A tyrosine on one of the target's strands lay at the centre of the site, touched by both a strand and the helix of a 64-residue minibinder. The target was a bacterial CdiA-CT RNase A domain-containing protein from Enterobacterales. All structures and binding changes here were computational predictions, not observations.

Target sequence: MSSTFKNLNVAESVISRAIYYKRANIKSLLGGGNRGGRLTIVYPAGQEIGYGFSRGSTQRISMRSVRIVIELKEYNGKPYYILTAFPTP

Starting binder: NLAAFNRPTEFEWKGRKLTAMAFYDEDGDPIPGLSIENPDGSPPSEEDLDELKKINEELMKKAQ

The two are predicted to dock like this:
Amino acid sequence: MSSTFKNLNVAESVISRAIYYKRANIKSLLGGGNRGGRLTIVYPAGQEIGYGFSRGSTQRISMRSVRIVIELKEYNGKPYYILTAFPTP
Amino acid sequence: NLAAFNRPTEFEWKGRKLTAMAFYDEDGDPIPGLSIENPDGSPPSEEDLDELKKINEELMKKAQ
Repeated sequence: MSSTFKNLNVAESVISRAIYYKRANIKSLLGGGNRGGRLTIVYPAGQEIGYGFSRGSTQRISMRSVRIVIELKEYNGKPYYILTAFPTP
Repeated sequence: NLAAFNRPTEFEWKGRKLTAMAFYDEDGDPIPGLSIENPDGSPPSEEDLDELKKINEELMKKAQ
């Protein structure tokens, strides 16, 4: 199943909201001595933020969630960075 | 300094379009990251995630 964000502004907004949504969890993992590792966030956006297609189909699939993988490694003075993010149904 | 991520940068990796861009934490500070389009619908594997880590870190190094 392919997936794409509606546009980059939507991607920035929904991913930043997801990070805010999980801010306590992220802070707890960093404070608990997690020195490198990954956190997967699945954030329900409550609206369409992307779309996709099943292989061989022209029927558009509405994507209302985002899956985010965060690398819990310090870089450039930040305690983590976003490894990847993409829409999901 | 994350200035390279202030201007979204697109490139191809393993048939997927990646966009390097900034996202923002609760304090409004920029966090670097990669957004990805999945043209075949497969989620990245652990090996893919290791490669994406290297890509992200190389991009952040060049942004300095």

That tyrosine was target Tyr81. In each round, mutations were made to the binder and compared with the parent, the best design up to then.

## Round 1: positions 29 and 53

The predicted annotation for p.Asp29Trp with p.Lys53His was strongly affinity-reducing. Binder Asp29 and Lys53 had formed salt bridges with target Lys78 and Glu71, respectively. Neither replacement is normally charged, a possible explanation, but the variant could not be placed reliably.

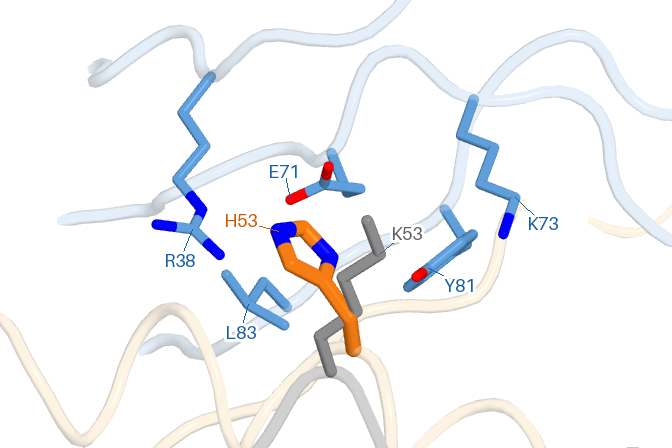
p.Lys53His laid onto the parent's pose near target Glu71 and Lys73, with the old side chain gray, the new orange and target residues blue. Only one of the repeated predictions is pictured each time, with dashes for its possible hydrogen bonds; the text follows the consensus of the predictions, so the two can differ.

## Round 2: position 52

On this prediction, p.Leu52Gln would make binding much weaker. The helix leucine had rested against target Leu83 and Thr84. A polar amide probably suited that patch poorly, although the variant's position was uncertain.

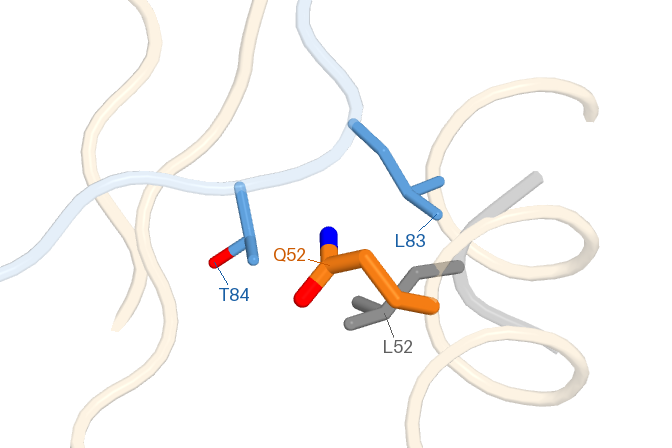
p.Leu52Gln beside target Leu83 and Thr84.

## Round 3: positions 25 and 36

The variant carrying p.Asp25Ser and p.Ile36Trp was predicted to associate less readily than the parent. Binder Asp25 had only grazed the target, while Ile36 paired its backbone with target Ala85 and touched Phe86. Tryptophan may have crowded the strand, but no dependable structure emerged.

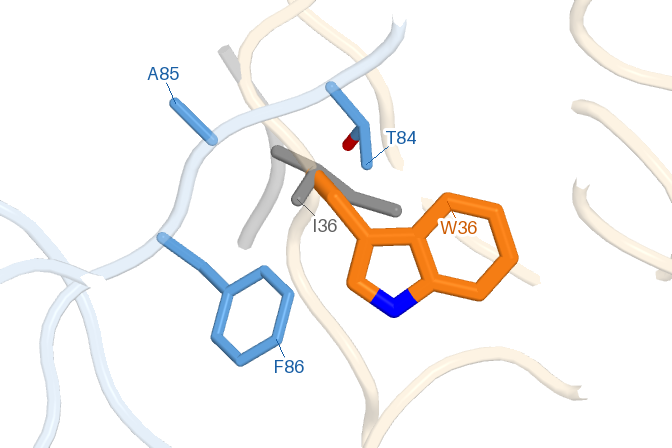
p.Ile36Trp beside target Thr84, Ala85 and Phe86.

## Round 4: position 37

Modelled binding strength for p.Glu37Gly seemed lower than for the parent. The glutamate had touched and hydrogen-bonded to target Thr4. Glycine may have loosened the loop, though the new arrangement was unresolved.

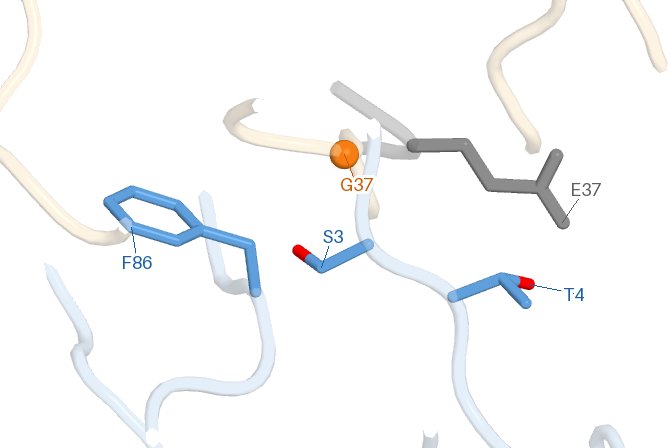
p.Glu37Gly near target Ser3 and Thr4.

## Round 5: positions 26 and 35

The computed annotation for p.Glu26Asp with p.Ser35Val was strongly affinity-enhancing, and this variant became the parent. Binder Asp26 kept contact with target Tyr20 but gave up the salt bridge to Arg23. Val35 packed against target Phe5, which serine had merely brushed, and binder Ile31 traded target Tyr81 for Ile19 and Pro79. Valine suits both strands and aromatic neighbours, but neither mutation was tested alone.

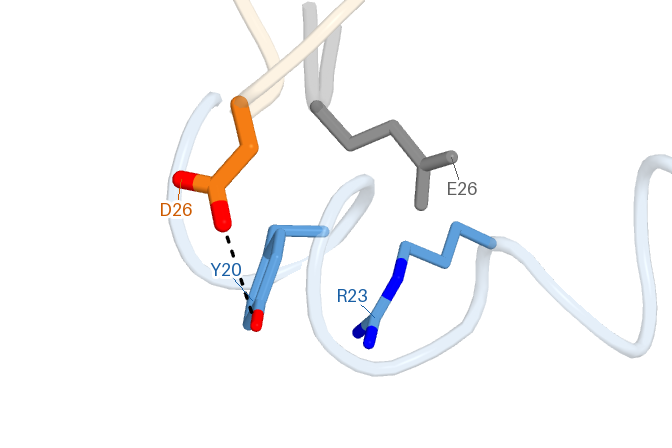
p.Glu26Asp beside target Tyr20 and Arg23.

## Round 6: positions 26 and 53

By prediction, p.Asp26Glu with p.Lys53Arg would leave binding about the same, so the parent stayed. Binder Glu26 regained the bridge to target Arg23. Arg53 lost the one to target Glu71 and sat near positively charged Arg38 and Lys73. These effects may have cancelled.

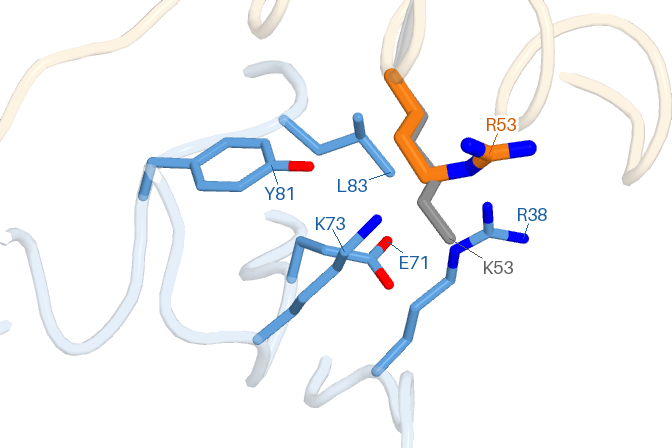
p.Lys53Arg among target Arg38, Glu71 and Lys73.

## Round 7: positions 32 and 61

With p.Pro32Leu and p.Lys61His, the binder was expected to associate less readily. Leu32 kept its backbone bond to target Ile82 but lost proline's packing against Lys78 and Tyr81. Position 61 stayed peripheral. Two backbone bonds elsewhere disappeared, suggesting that proline's rigidity had helped seat the neighbouring loop.

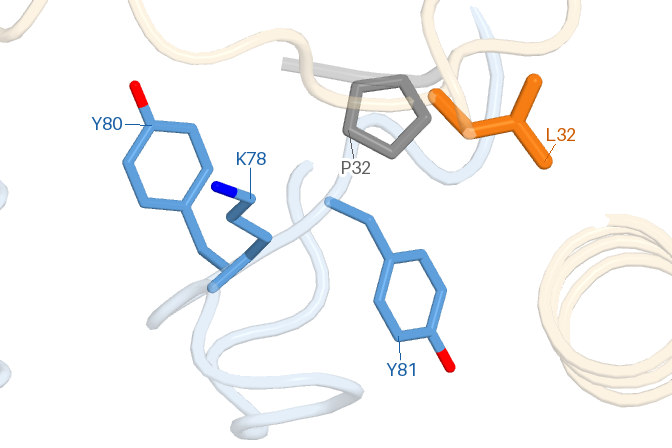
p.Pro32Leu near target Lys78, Tyr80 and Tyr81.

## Round 8: position 53

Predicted binding strength for p.Lys53Phe seemed far below the parent's. The ring touched target Glu71, Lys73 and Tyr81, but the Glu71 salt bridge vanished, as did some packing by binder Ile31 and Pro32. This charged patch apparently preferred a flexible, positive side chain.

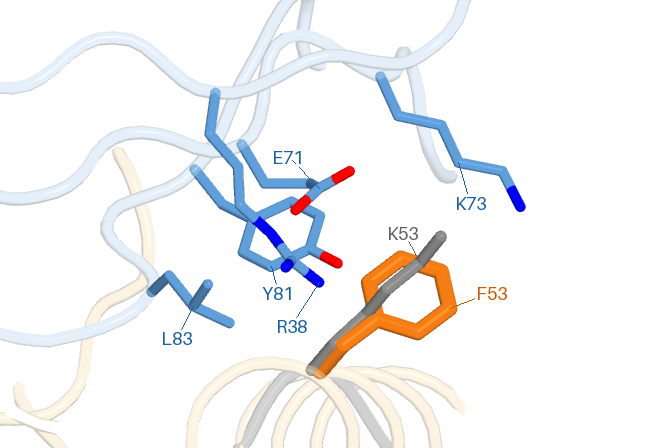
p.Lys53Phe among target Glu71, Lys73 and Tyr81.

## Round 9: positions 36 and 56

The predicted annotation for p.Ile36Asp with p.Asn56Leu was affinity-enhancing, and both were carried forward. Binder Asp36 kept the backbone bond to target Ala85 and touched Phe86 instead of Thr84. Leu56 lay against target Tyr81, as asparagine had, and binder Ile31 gained target Ile82. Leucine plausibly suited the helix and the aromatic ring better, though the credit could not be divided.

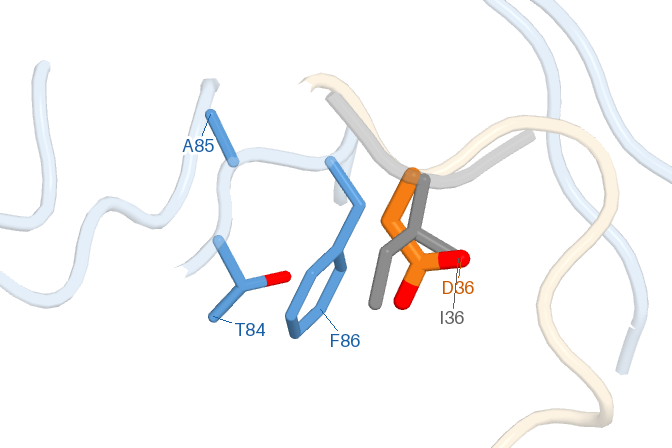
p.Ile36Asp beside target Thr84, Ala85 and Phe86.

## Round 10: positions 23 and 33

According to the model, p.Phe23Met with p.Gly33Val would make binding much weaker. Met23 still touched target Glu12 and Ile15 but exchanged Ile82 for Ser16, while Val33 pressed against Ile82. Backbone bonds to target Ser16 and Lys78 were lost, and new salt bridges to Lys78 did not compensate. The original large ring and tiny glycine may have fitted together around Ile82.

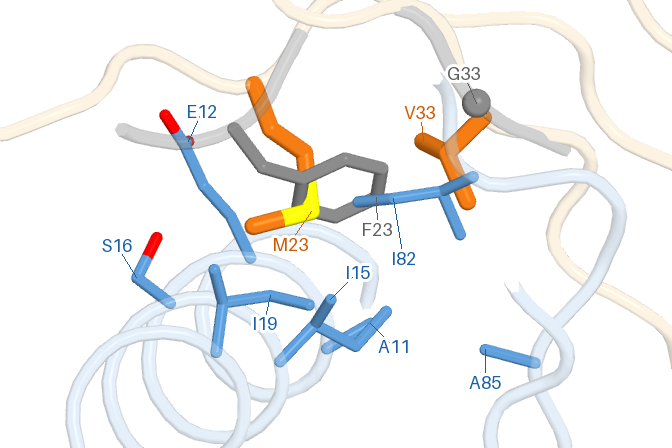
p.Phe23Met and p.Gly33Val near target Glu12, Ile15 and Ile82.

## Round 11: position 37

The p.Glu37Asn variant was predicted to associate about as readily as the parent, which was retained. By then the glutamate only skimmed target Ser3, Thr4 and Leu8, and asparagine did much the same. The charge appeared dispensable.

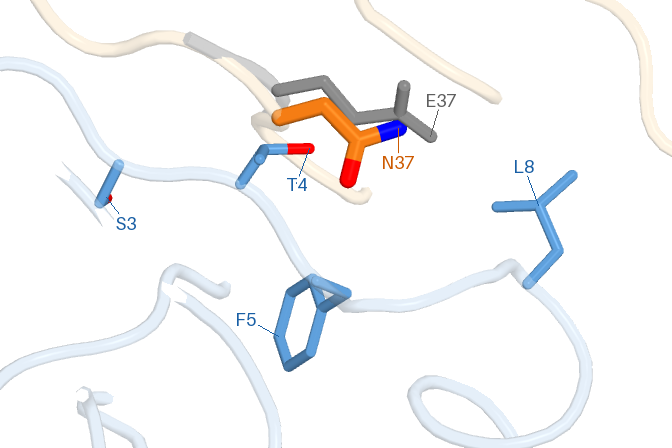
p.Glu37Asn near target Ser3, Thr4, Phe5 and Leu8.

## Round 12: positions 36 and 41

Computed binding strength for p.Asp36Lys with p.Gly41Leu seemed much lower than for the parent. Binder Lys36 preserved the contacts with target Ala85 and Phe86, and Leu41 added packing against Met1 and Pro89. Binder Pro30 and Ile31 lost contacts farther away, but the local changes did not explain the drop.

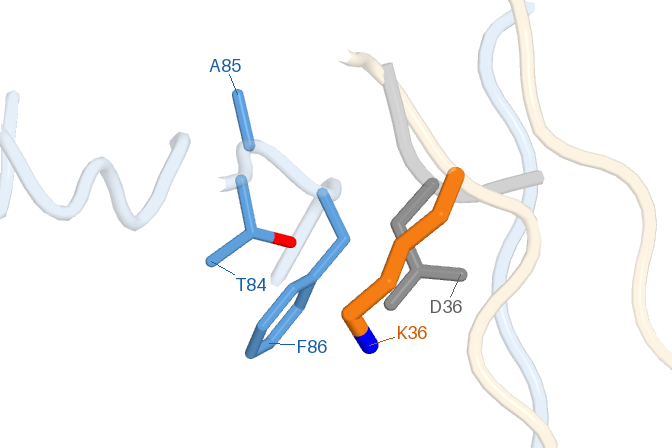
p.Asp36Lys beside target Thr84, Ala85 and Phe86.

## Round 13: position 34

The modelled annotation for p.Leu34Asp was strongly affinity-reducing. The leucine had anchored the binder's strand through backbone bonds to target Ile82 and Ala85. A charge was probably costly among these nonpolar neighbours, although no trustworthy placement was found.

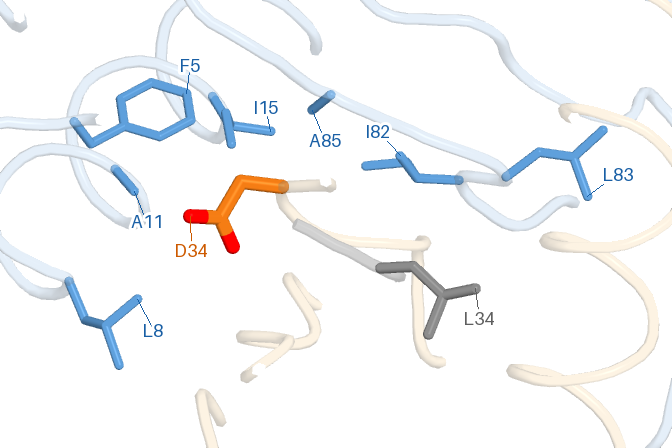
p.Leu34Asp laid onto the parent's pose near target Phe5, Ile15, Ile82 and Ala85.

## Round 14: position 39

On this prediction, p.Pro39Phe would make binding stronger, and it joined the parent. Proline had simply touched target Ser3. Phenylalanine took over the backbone bond to Ser3 from binder Asn38 and packed against target Phe86, while binder Glu37 gained contacts with target Thr4 and Leu8. Aromatic packing and a backbone NH, which proline lacks, may both have helped.

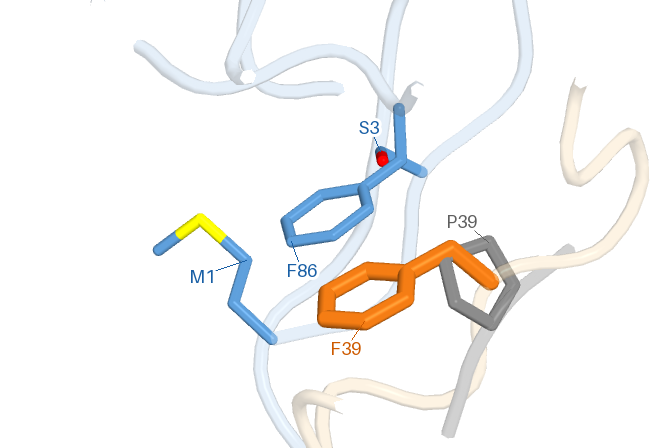
p.Pro39Phe beside target Met1, Ser3 and Phe86.

## Round 15: positions 34 and 57

The variant with p.Leu34Tyr and p.Glu57Gln was predicted to associate far less readily. Binder Tyr34 touched target Leu83 but lost the backbone bond to Ala85. Gln57 kept a hydrogen bond to target Tyr81 but lost the Lys73 salt bridge. Either loss could have mattered.

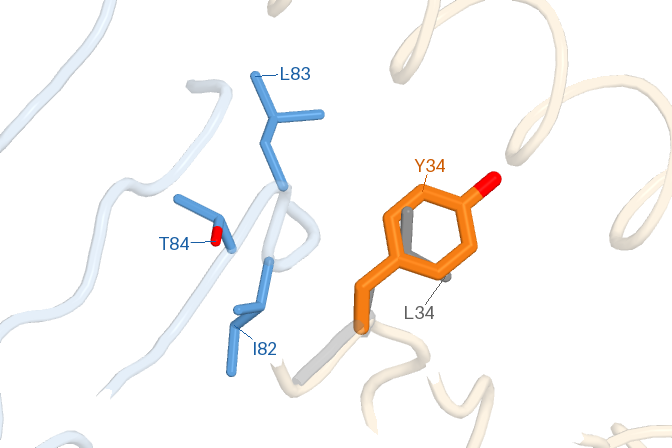
p.Leu34Tyr beside target Ile82, Leu83 and Thr84.

## Round 16: positions 26 and 41

Expected binding strength for p.Asp26Glu with p.Gly41Ala seemed lower than for the parent. The bridge to target Arg23 returned, and binder Ala41 touched and backbone-bonded to target Met1. However, binder Asp25 and Ile31 both left target Ile19. As in round 6, restoring the bridge coincided with lost packing there.

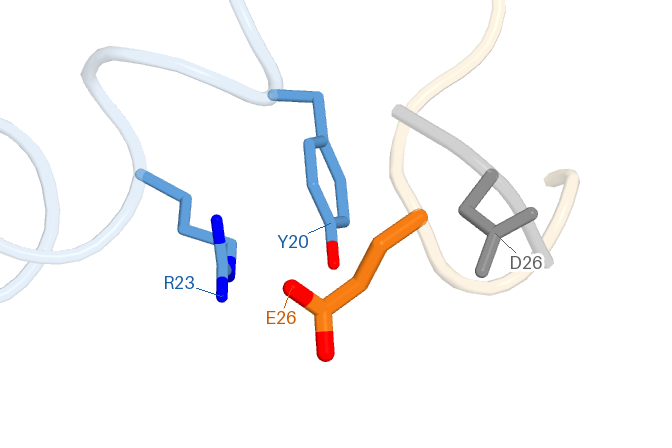
p.Asp26Glu beside target Tyr20 and Arg23.

## Round 17: positions 34 and 50

The predicted annotation for p.Leu34Val with p.Asp50Trp was strongly affinity-reducing. Binder Val34 kept both backbone bonds, whereas Trp50 hardly reached target Arg38, aspartate's salt-bridge partner. The missing charge pair was a plausible cause, but the shorter valine may also have fitted poorly.

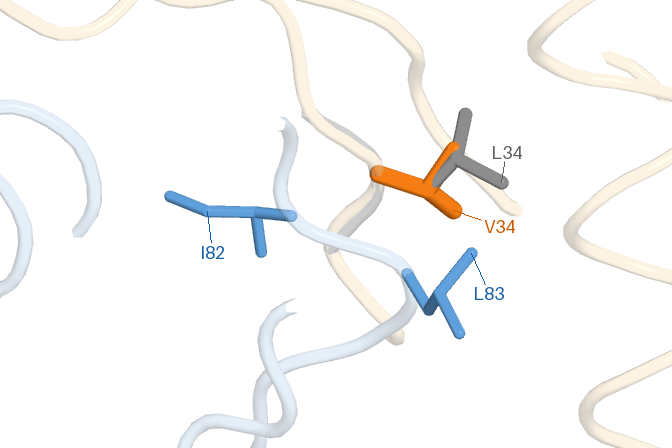
p.Leu34Val beside target Ile82 and Leu83.

## Round 18: positions 36 and 53

By computation, p.Asp36Asn with p.Lys53Val would make binding much weaker. Binder Asn36 kept the backbone bond to target Ala85. Val53 touched target Glu71 and Leu83 but could form no salt bridge, and packing on Ile19 was lost. This echoed round 8, although the second mutation left the cause open.

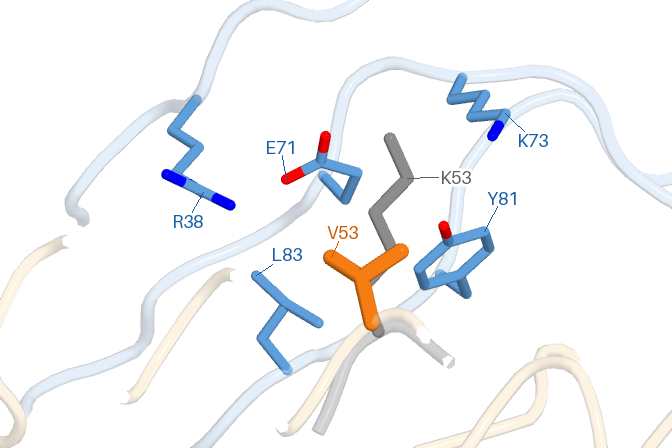
p.Lys53Val near target Glu71, Tyr81 and Leu83.

## Round 19: position 41

The p.Gly41Leu variant was predicted to associate less readily than the parent. Where glycine had scarcely met the target, leucine bonded to Met1's backbone and packed against Met1, Ser3 and Phe86. These added contacts did not explain the decline. Since the alanine variant also fared worse, the loop may have needed glycine's backbone freedom.

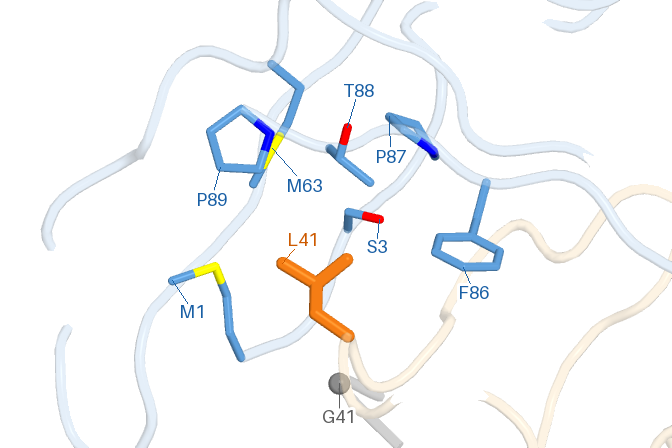
p.Gly41Leu near target Met1, Ser3 and Phe86.

## What the target wanted

The best design came from round 14 and carried p.Glu26Asp, p.Ser35Val, p.Ile36Asp, p.Pro39Phe and p.Asn56Leu. It was predicted to bind far better than the starting binder, with a confidently modelled interface.

Final binder: NLAAFNRPTEFEWKGRKLTAMAFYDDDGDPIPGLVDENFDGSPPSEEDLDELKKILEELMKKAQ

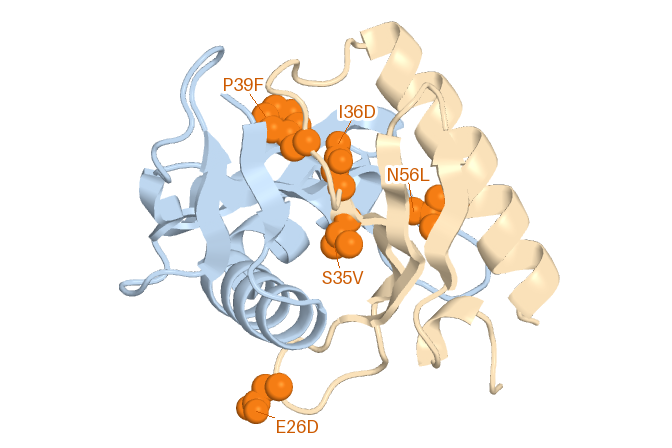
The final complex, with the target pale blue, the binder pale orange and side chains differing from the start as orange spheres.

The predictions favored a binder strand paired with target Ile82 and Ala85 through the backbones of Pro32, Leu34 and Asp36. Around it they favored nonpolar side chains: binder Phe23 and Ile31 against target Ile82, Val35 against Phe5, Phe39 against Phe86 and Leu56 against Tyr81. Leucine was also preferred at binder positions 34 and 52.

Along the helix, they favored complementary charges: binder Glu46 and Asp50 facing target Arg38, Lys53 facing Glu71, and Glu57 facing Lys73. Binder position 37 tolerated asparagine, and the bridge to target Arg23 was unnecessary.

Single mutations argued against aspartate at binder position 34, glutamine at 52, phenylalanine at 53, glycine at 37 and leucine at 41. Paired mutations suggested, less firmly, keeping binder Phe23, Pro32 and Gly33. Extra contacts alone did not ensure stronger predicted binding.